# Editing a nanobody against a staphylococcal DUF1024 protein

The nanobody covered a helical surface of its target, a DUF1024 family protein from Staphylococcus. On this surface, small alanines lay among larger nonpolar side chains, bordered by polar asparagines.

Target sequence: MAYEYEHEHRNMKAGVYSGLATNESVEEIKEVYRKAKAFDEVKQYALSKNKDFEDRKDTARSNKEFNYFNTLQIANRAIINKCKQLEDNQND

Starting nanobody: EVQLQASGGGLVQAGGSLRLSCAASRSLSSFPFAGWYRQAPGKQRELVASITSDGTLNYPDSVKGRFAISRDNAENTVYLQMNSLKPEDTAVYYCNTVTFNFRQFWGQGTQVTVSS

Computed backbone of the complex, before any changes:
């Protein structure tokens, strides 16, 4: 146990100087960053769509058009709320 | 493609209750929106209840406290419990859903008639 853990720790340090362990650590960090950025982009897209749907409701020429965009906005708000719930759960 | 089948309509006396069902051909658990609209003769279609994937429920003031929407994900079914029915609730009731790419799908209507 301790020998195996220390051996792996030493190999990580050697990899940092040789670039192999650095590449693995860099790839892990890149993957985390990519997923976090993708999440932020989805959230921002949903927030932007909320404004678009609100503008379309405000300029609707008929009840049918109003209901169409109102329904889409309610659906999109569920996506925004889910993003907020996921962010709040990560603070636990 | 989503197919929706609405049922449970009928004739009921004022003050009575009905429960509408909307069975879906696919799982509704991941869809952001499911809801019920109604349309009376000569009137425009209006939203009367919605349930979203985050669990939020929405009702207009005209039915708030009398209507309750719920979802059974195991049965892929959305329900509308209508209590204290009034003659002005007489309409064809439609269920619908919205997918994550903002497509809307509609069921066939079910007639609700409330007599005084």

Residues are numbered sequentially along each chain, without an antibody numbering scheme. The binder's three variable loops, CDR1 to CDR3, gathered around target Thr71, Leu72, Ile74, Ala75 and Ala78, while its framework met target Asn63 and Asn67.

Every structure and effect described here was computed rather than measured. Each variant was made from, and compared with, the best design so far, called the template.

## Thr56→Ile

With Thr56→Ile in place, predicted binding was about the same as for the template. This CDR2 threonine had only grazed target Asn81, and isoleucine made no lasting contact, so little seemed to be at stake there. The edit was not kept.

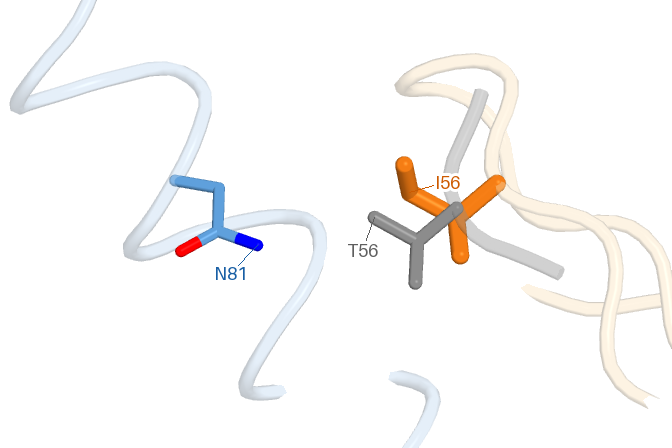
Thr56→Ile beside target Asn81, with the old side chain in gray, the new one in orange and the target in blue. Each close-up shows one of several predicted models, with close polar atoms joined by dashes; the description keeps to bonds found in a majority of the models.

## Phe33→Tyr

Our model estimated that Phe33→Tyr left binding essentially unchanged. In CDR1, either ring rested against target Thr71, Ile74 and Ala75, suggesting room for the added hydroxyl but no use for it. A backbone hydrogen bond between binder Arg45 and target Asn67 was lost. Phenylalanine stayed.

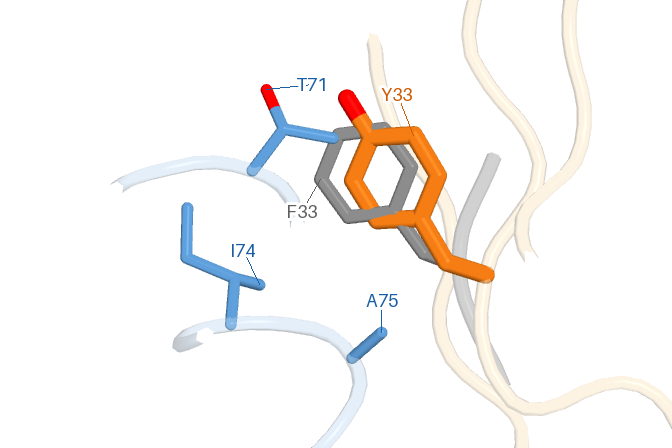
Phe33→Tyr with target Thr71, Ile74 and Ala75.

## Asp54→Lys

Asp54→Lys, compared with the template, was predicted to reduce affinity sharply. The CDR2 aspartate had touched target Ala78 and Asn81, hydrogen bonding to the latter, whereas the variant could not be placed reliably. A long, positive side chain may have been ill suited to a site near target Lys82. The edit was dropped.

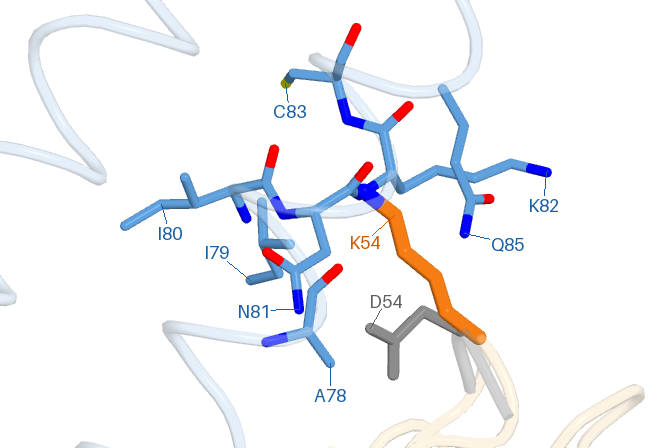
Asp54→Lys laid onto the template's pose, near target Ala78, Asn81 and Lys82.

## Phe33→Ile

Against the target, the Phe33→Ile form was predicted to perform far worse than the template. No dependable arrangement of the complex emerged. Isoleucine is nonpolar, but its shorter, branched shape probably could not span target Thr71, Ile74 and Ala75 as a ring had. The template was unchanged.

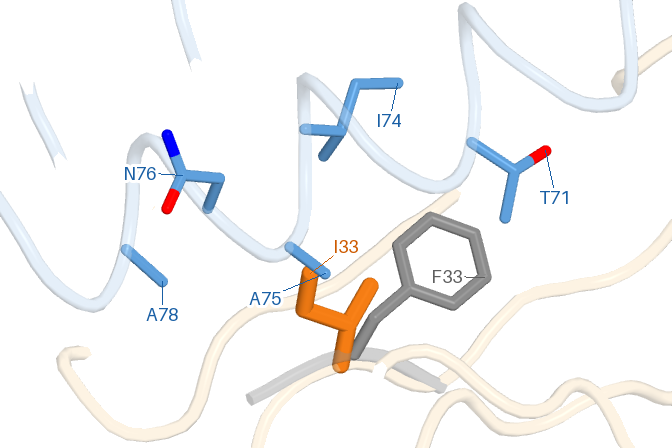
Phe33→Ile laid onto the template's pose, near target Thr71, Ile74 and Ala75.

## Ser50→Thr and Gln104→Met

Under Ser50→Thr and Gln104→Met, predicted binding was better. In CDR2, Ser50 had brushed target Ile74, and threonine held no steady contact. In CDR3, methionine kept glutamine's packing against target Tyr68, Thr71 and Leu72 but gave up its hydrogen bond to the Tyr68 backbone. A flexible, nonpolar chain may have suited this largely hydrophobic patch, although neither edit was tested alone. Both entered the template.

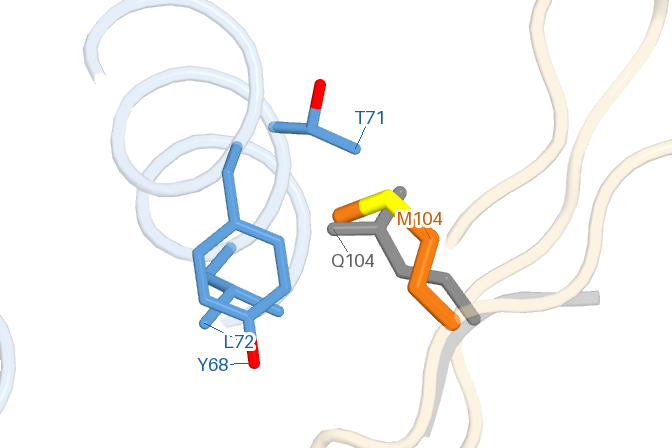
Gln104→Met with target Tyr68, Thr71 and Leu72.

## Phe33→Asn

With Phe33→Asn in place, computed binding was much weaker than for the template, and the pose became uncertain. A small polar amide was presumably a poor substitute for the ring that had covered target Thr71, Ile74 and Ala75. The edit was discarded.

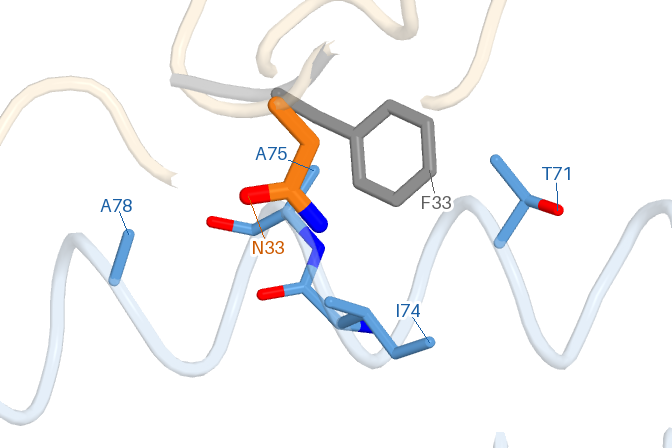
Asn33 from the Phe33→Asn variant, overlaid on the template's pose near target Thr71, Ile74 and Ala75.

## Asp54→Gly

Our model estimated that Asp54→Gly diminished binding. Lacking a side chain, glycine lost the packing against target Ala78 and Asn81 along with the hydrogen bond, and it may also have loosened the loop. The penalty was milder than lysine's, suggesting that removing aspartate cost less than introducing an unsuitable group. Aspartate stayed.

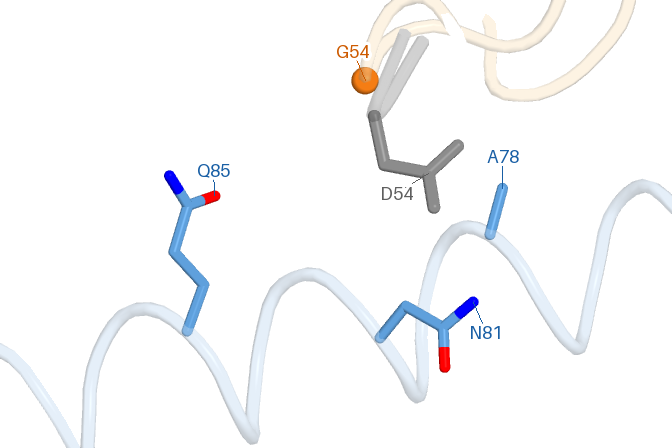
Asp54→Gly with target Ala78, Asn81 and Gln85.

## Phe33→Lys

Phe33→Lys, compared with the template, was predicted to reduce affinity greatly. The variant had no reliable pose and was set aside. Lysine would have brought a charge toward target Thr71, Ile74 and Ala75, none of which could offer an opposite charge, and this probably compounded the loss of the ring.

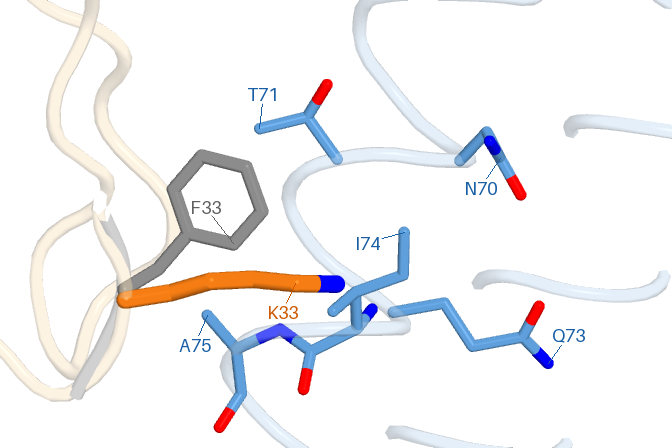
Phe33→Lys laid onto the template's pose, near target Thr71, Ile74 and Ala75.

## Phe33→Lys and Thr52→Val

The form carrying Phe33→Lys and Thr52→Val was predicted to perform far worse than the template. In CDR2, Thr52 had leaned on target Ala78, which the similarly shaped valine might also suit, but the new contacts could not be established. Because Lys33 alone had been so damaging, the result said little about valine. Neither edit was kept.

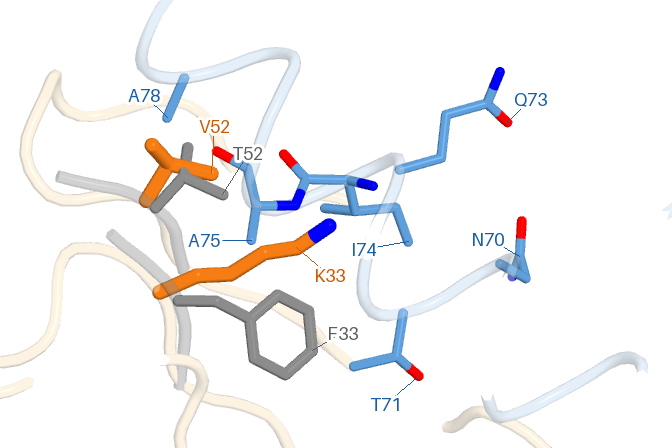
Phe33→Lys and Thr52→Val overlaid on the template's pose, near target Thr71, Ile74, Ala75 and Ala78.

## Val98→Ile

Under Val98→Ile, modelled binding was far worse. This CDR3 valine had nestled against target Leu72 and Ala75, and adding a single carbon left the complex without a trustworthy pose. The likeliest reading was a tight fit with no spare room. Valine was retained.

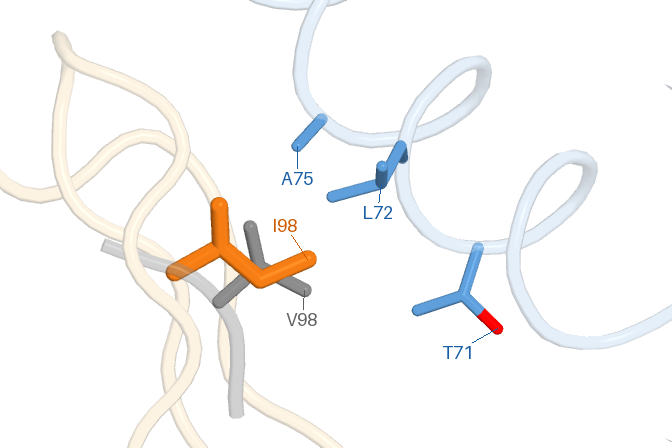
Val98→Ile with target Thr71, Leu72 and Ala75.

## Ser53→Phe

With Ser53→Phe in place, predicted binding was stronger than for the template. The CDR2 serine had scarcely reached target Ala78, whereas phenylalanine lay across Ala78, Ile79 and Lys82. Binder Asp54 lost its hydrogen bond and packing with target Asn81, but the newly covered nonpolar surface, perhaps including the lysine's hydrocarbon stem, apparently outweighed that loss. This variant became the template.

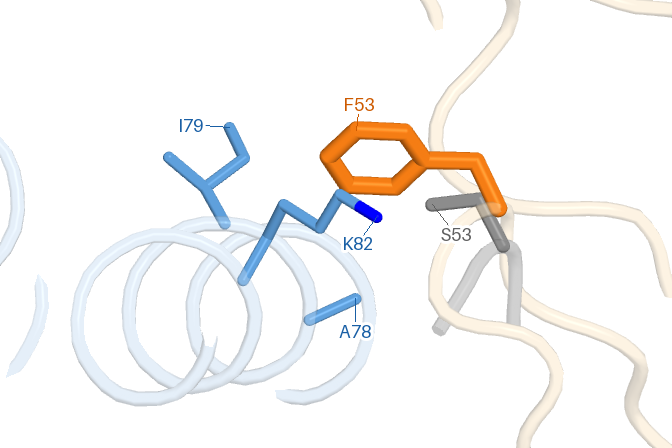
Binder Ser53→Phe with target Ala78, Ile79 and Lys82.

## Asp54→Arg

Our model estimated that Asp54→Arg severely diminished binding. The variant could not be positioned with confidence and was dropped. Aspartate by now touched only target Ala78, so a broken hydrogen bond to Asn81 could not be the explanation. As with lysine, bulk or positive charge near target Lys82 was a plausible cause.

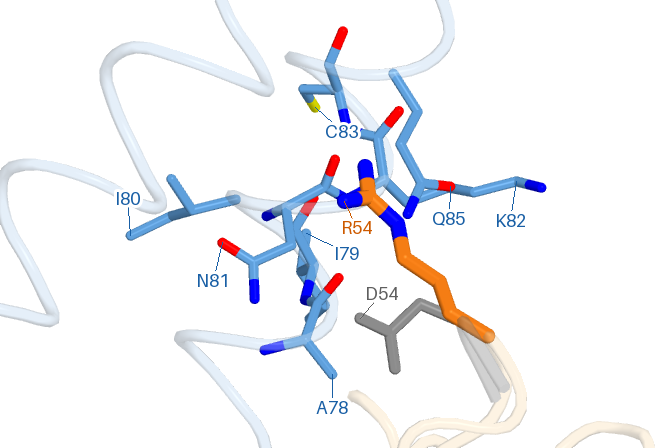
Asp54→Arg laid onto the template's pose, near target Ala78, Asn81 and Lys82.

## Phe53→Leu and Phe102→Asp

The binder edits Phe53→Leu and Phe102→Asp were together predicted to reduce affinity far below the template's. No convincing pose remained. Leucine removed the ring covering target Ala78, Ile79 and Lys82, while aspartate replaced a CDR3 ring that had met target Lys49, Phe53, Leu72 and Asn76. Lost packing or a buried charge could have been responsible, but the edits' effects could not be separated. Both rings stayed.

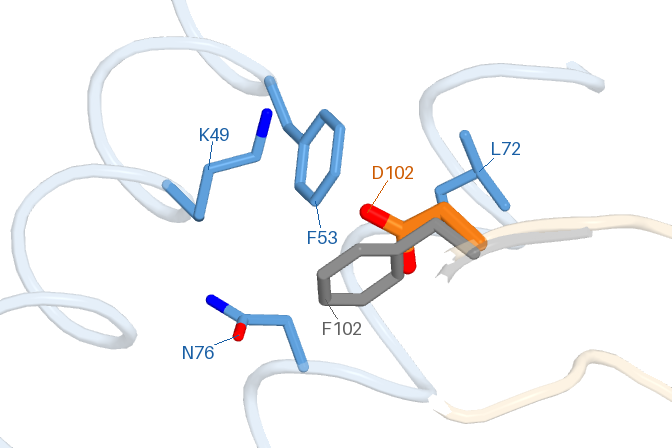
Phe102→Asp laid onto the template's pose, near target Lys49, Phe53, Leu72 and Asn76.

## Phe100→Trp

Against the target, the Phe100→Trp form was predicted to perform on a par with the template. Both CDR3 rings contacted only target Ile79, so the larger one found no extra partner. Elsewhere, binder Tyr37, Arg45 and Phe102 gained contacts with target Asn67, Asn63 and Ala75, respectively, while binder Asp54 left target Ala78 and binder Phe102 left target Lys49. The edit was not adopted.

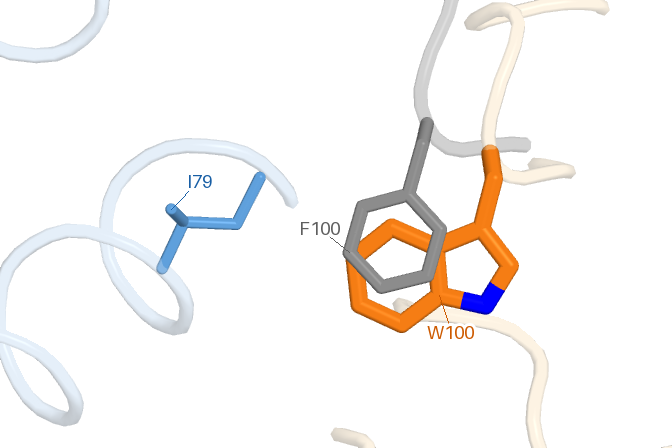
Phe100→Trp with target Ile79.

## Pro32→Thr and Asp54→Phe

Under Pro32→Thr and Asp54→Phe, computed binding was much worse. Pro32 in CDR1 had rested on target Ala75, and Asp54 on target Ala78, but their replacements could not be located reliably. The result echoed earlier losses at position 54, although threonine may have contributed. Neither edit was carried forward.

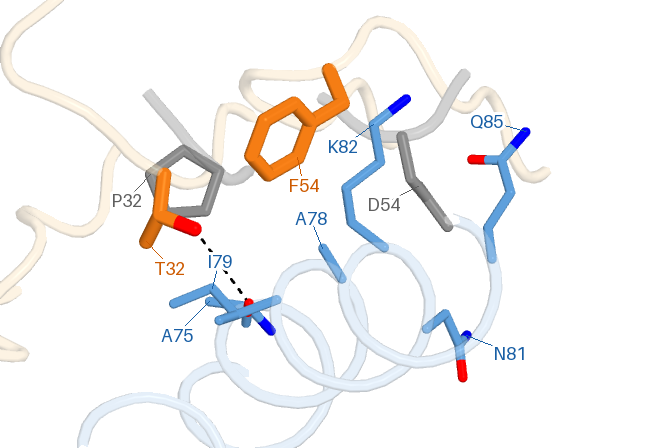
Pro32→Thr and Asp54→Phe with target Ala75, Ala78, Ile79, Asn81 and Lys82.

## Pro32→Val

With Pro32→Val in place, predicted binding was stronger than for the template. Valine kept the contact with target Ala75 and also reached Ile79, plausibly extending the nonpolar packing. Binder Phe100 withdrew from target Ile79, and binder Tyr37, Arg45, Asp54 and Phe102 shifted contacts as they had with Trp100. Since those shifts had brought no clear gain before, valine's own packing was the likelier explanation. The edit was kept.

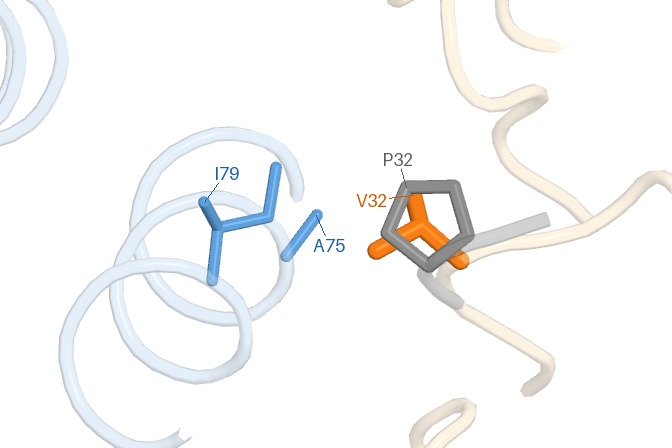
Pro32→Val with target Ala75 and Ile79.

## Pro32→Val, Ser50→Thr, Ser53→Phe and Gln104→Met together

The best design carried these four edits. It was predicted to bind far better than the starting nanobody, with moderate confidence in the modelled interface.

Final nanobody: EVQLQASGGGLVQAGGSLRLSCAASRSLSSFVFAGWYRQAPGKQRELVATITFDGTLNYPDSVKGRFAISRDNAENTVYLQMNSLKPEDTAVYYCNTVTFNFRMFWGQGTQVTVSS

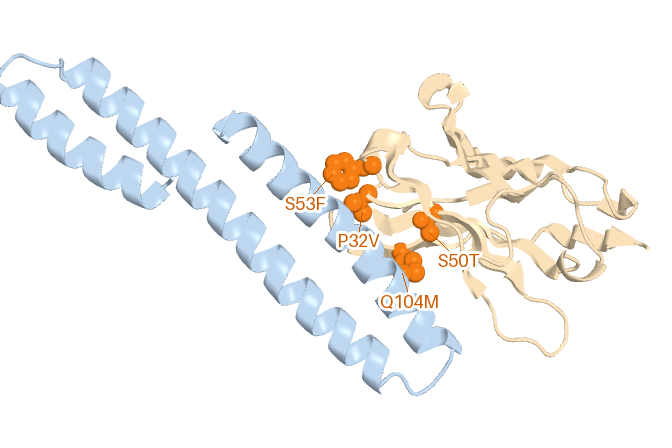
The final complex, with the target in pale blue, the binder in pale orange and the side chains that differ from the start as orange spheres.

The predictions favored close, nonpolar coverage of the target helix from Tyr68 to Lys82. At the center, they called for an aromatic ring at binder position 33 and for valine rather than isoleucine at 98. Binder Val32 and Phe53 improved coverage around target Ile79. Binder Phe102 and Met104 covered target Leu72 and its neighbors, though both positions were tested only in paired edits. At the polar edge, binder Tyr37 hydrogen bonded to target Thr71, and binder Arg45 made backbone hydrogen bonds with target Asn63 and Asn67.

The predictions disfavored branched, small polar or positive replacements for the ring at binder position 33, and the joint loss of the rings at 53 and 102. They also favored leaving aspartate at 54, especially over lysine or arginine, even though it had no steady target contact in the final design.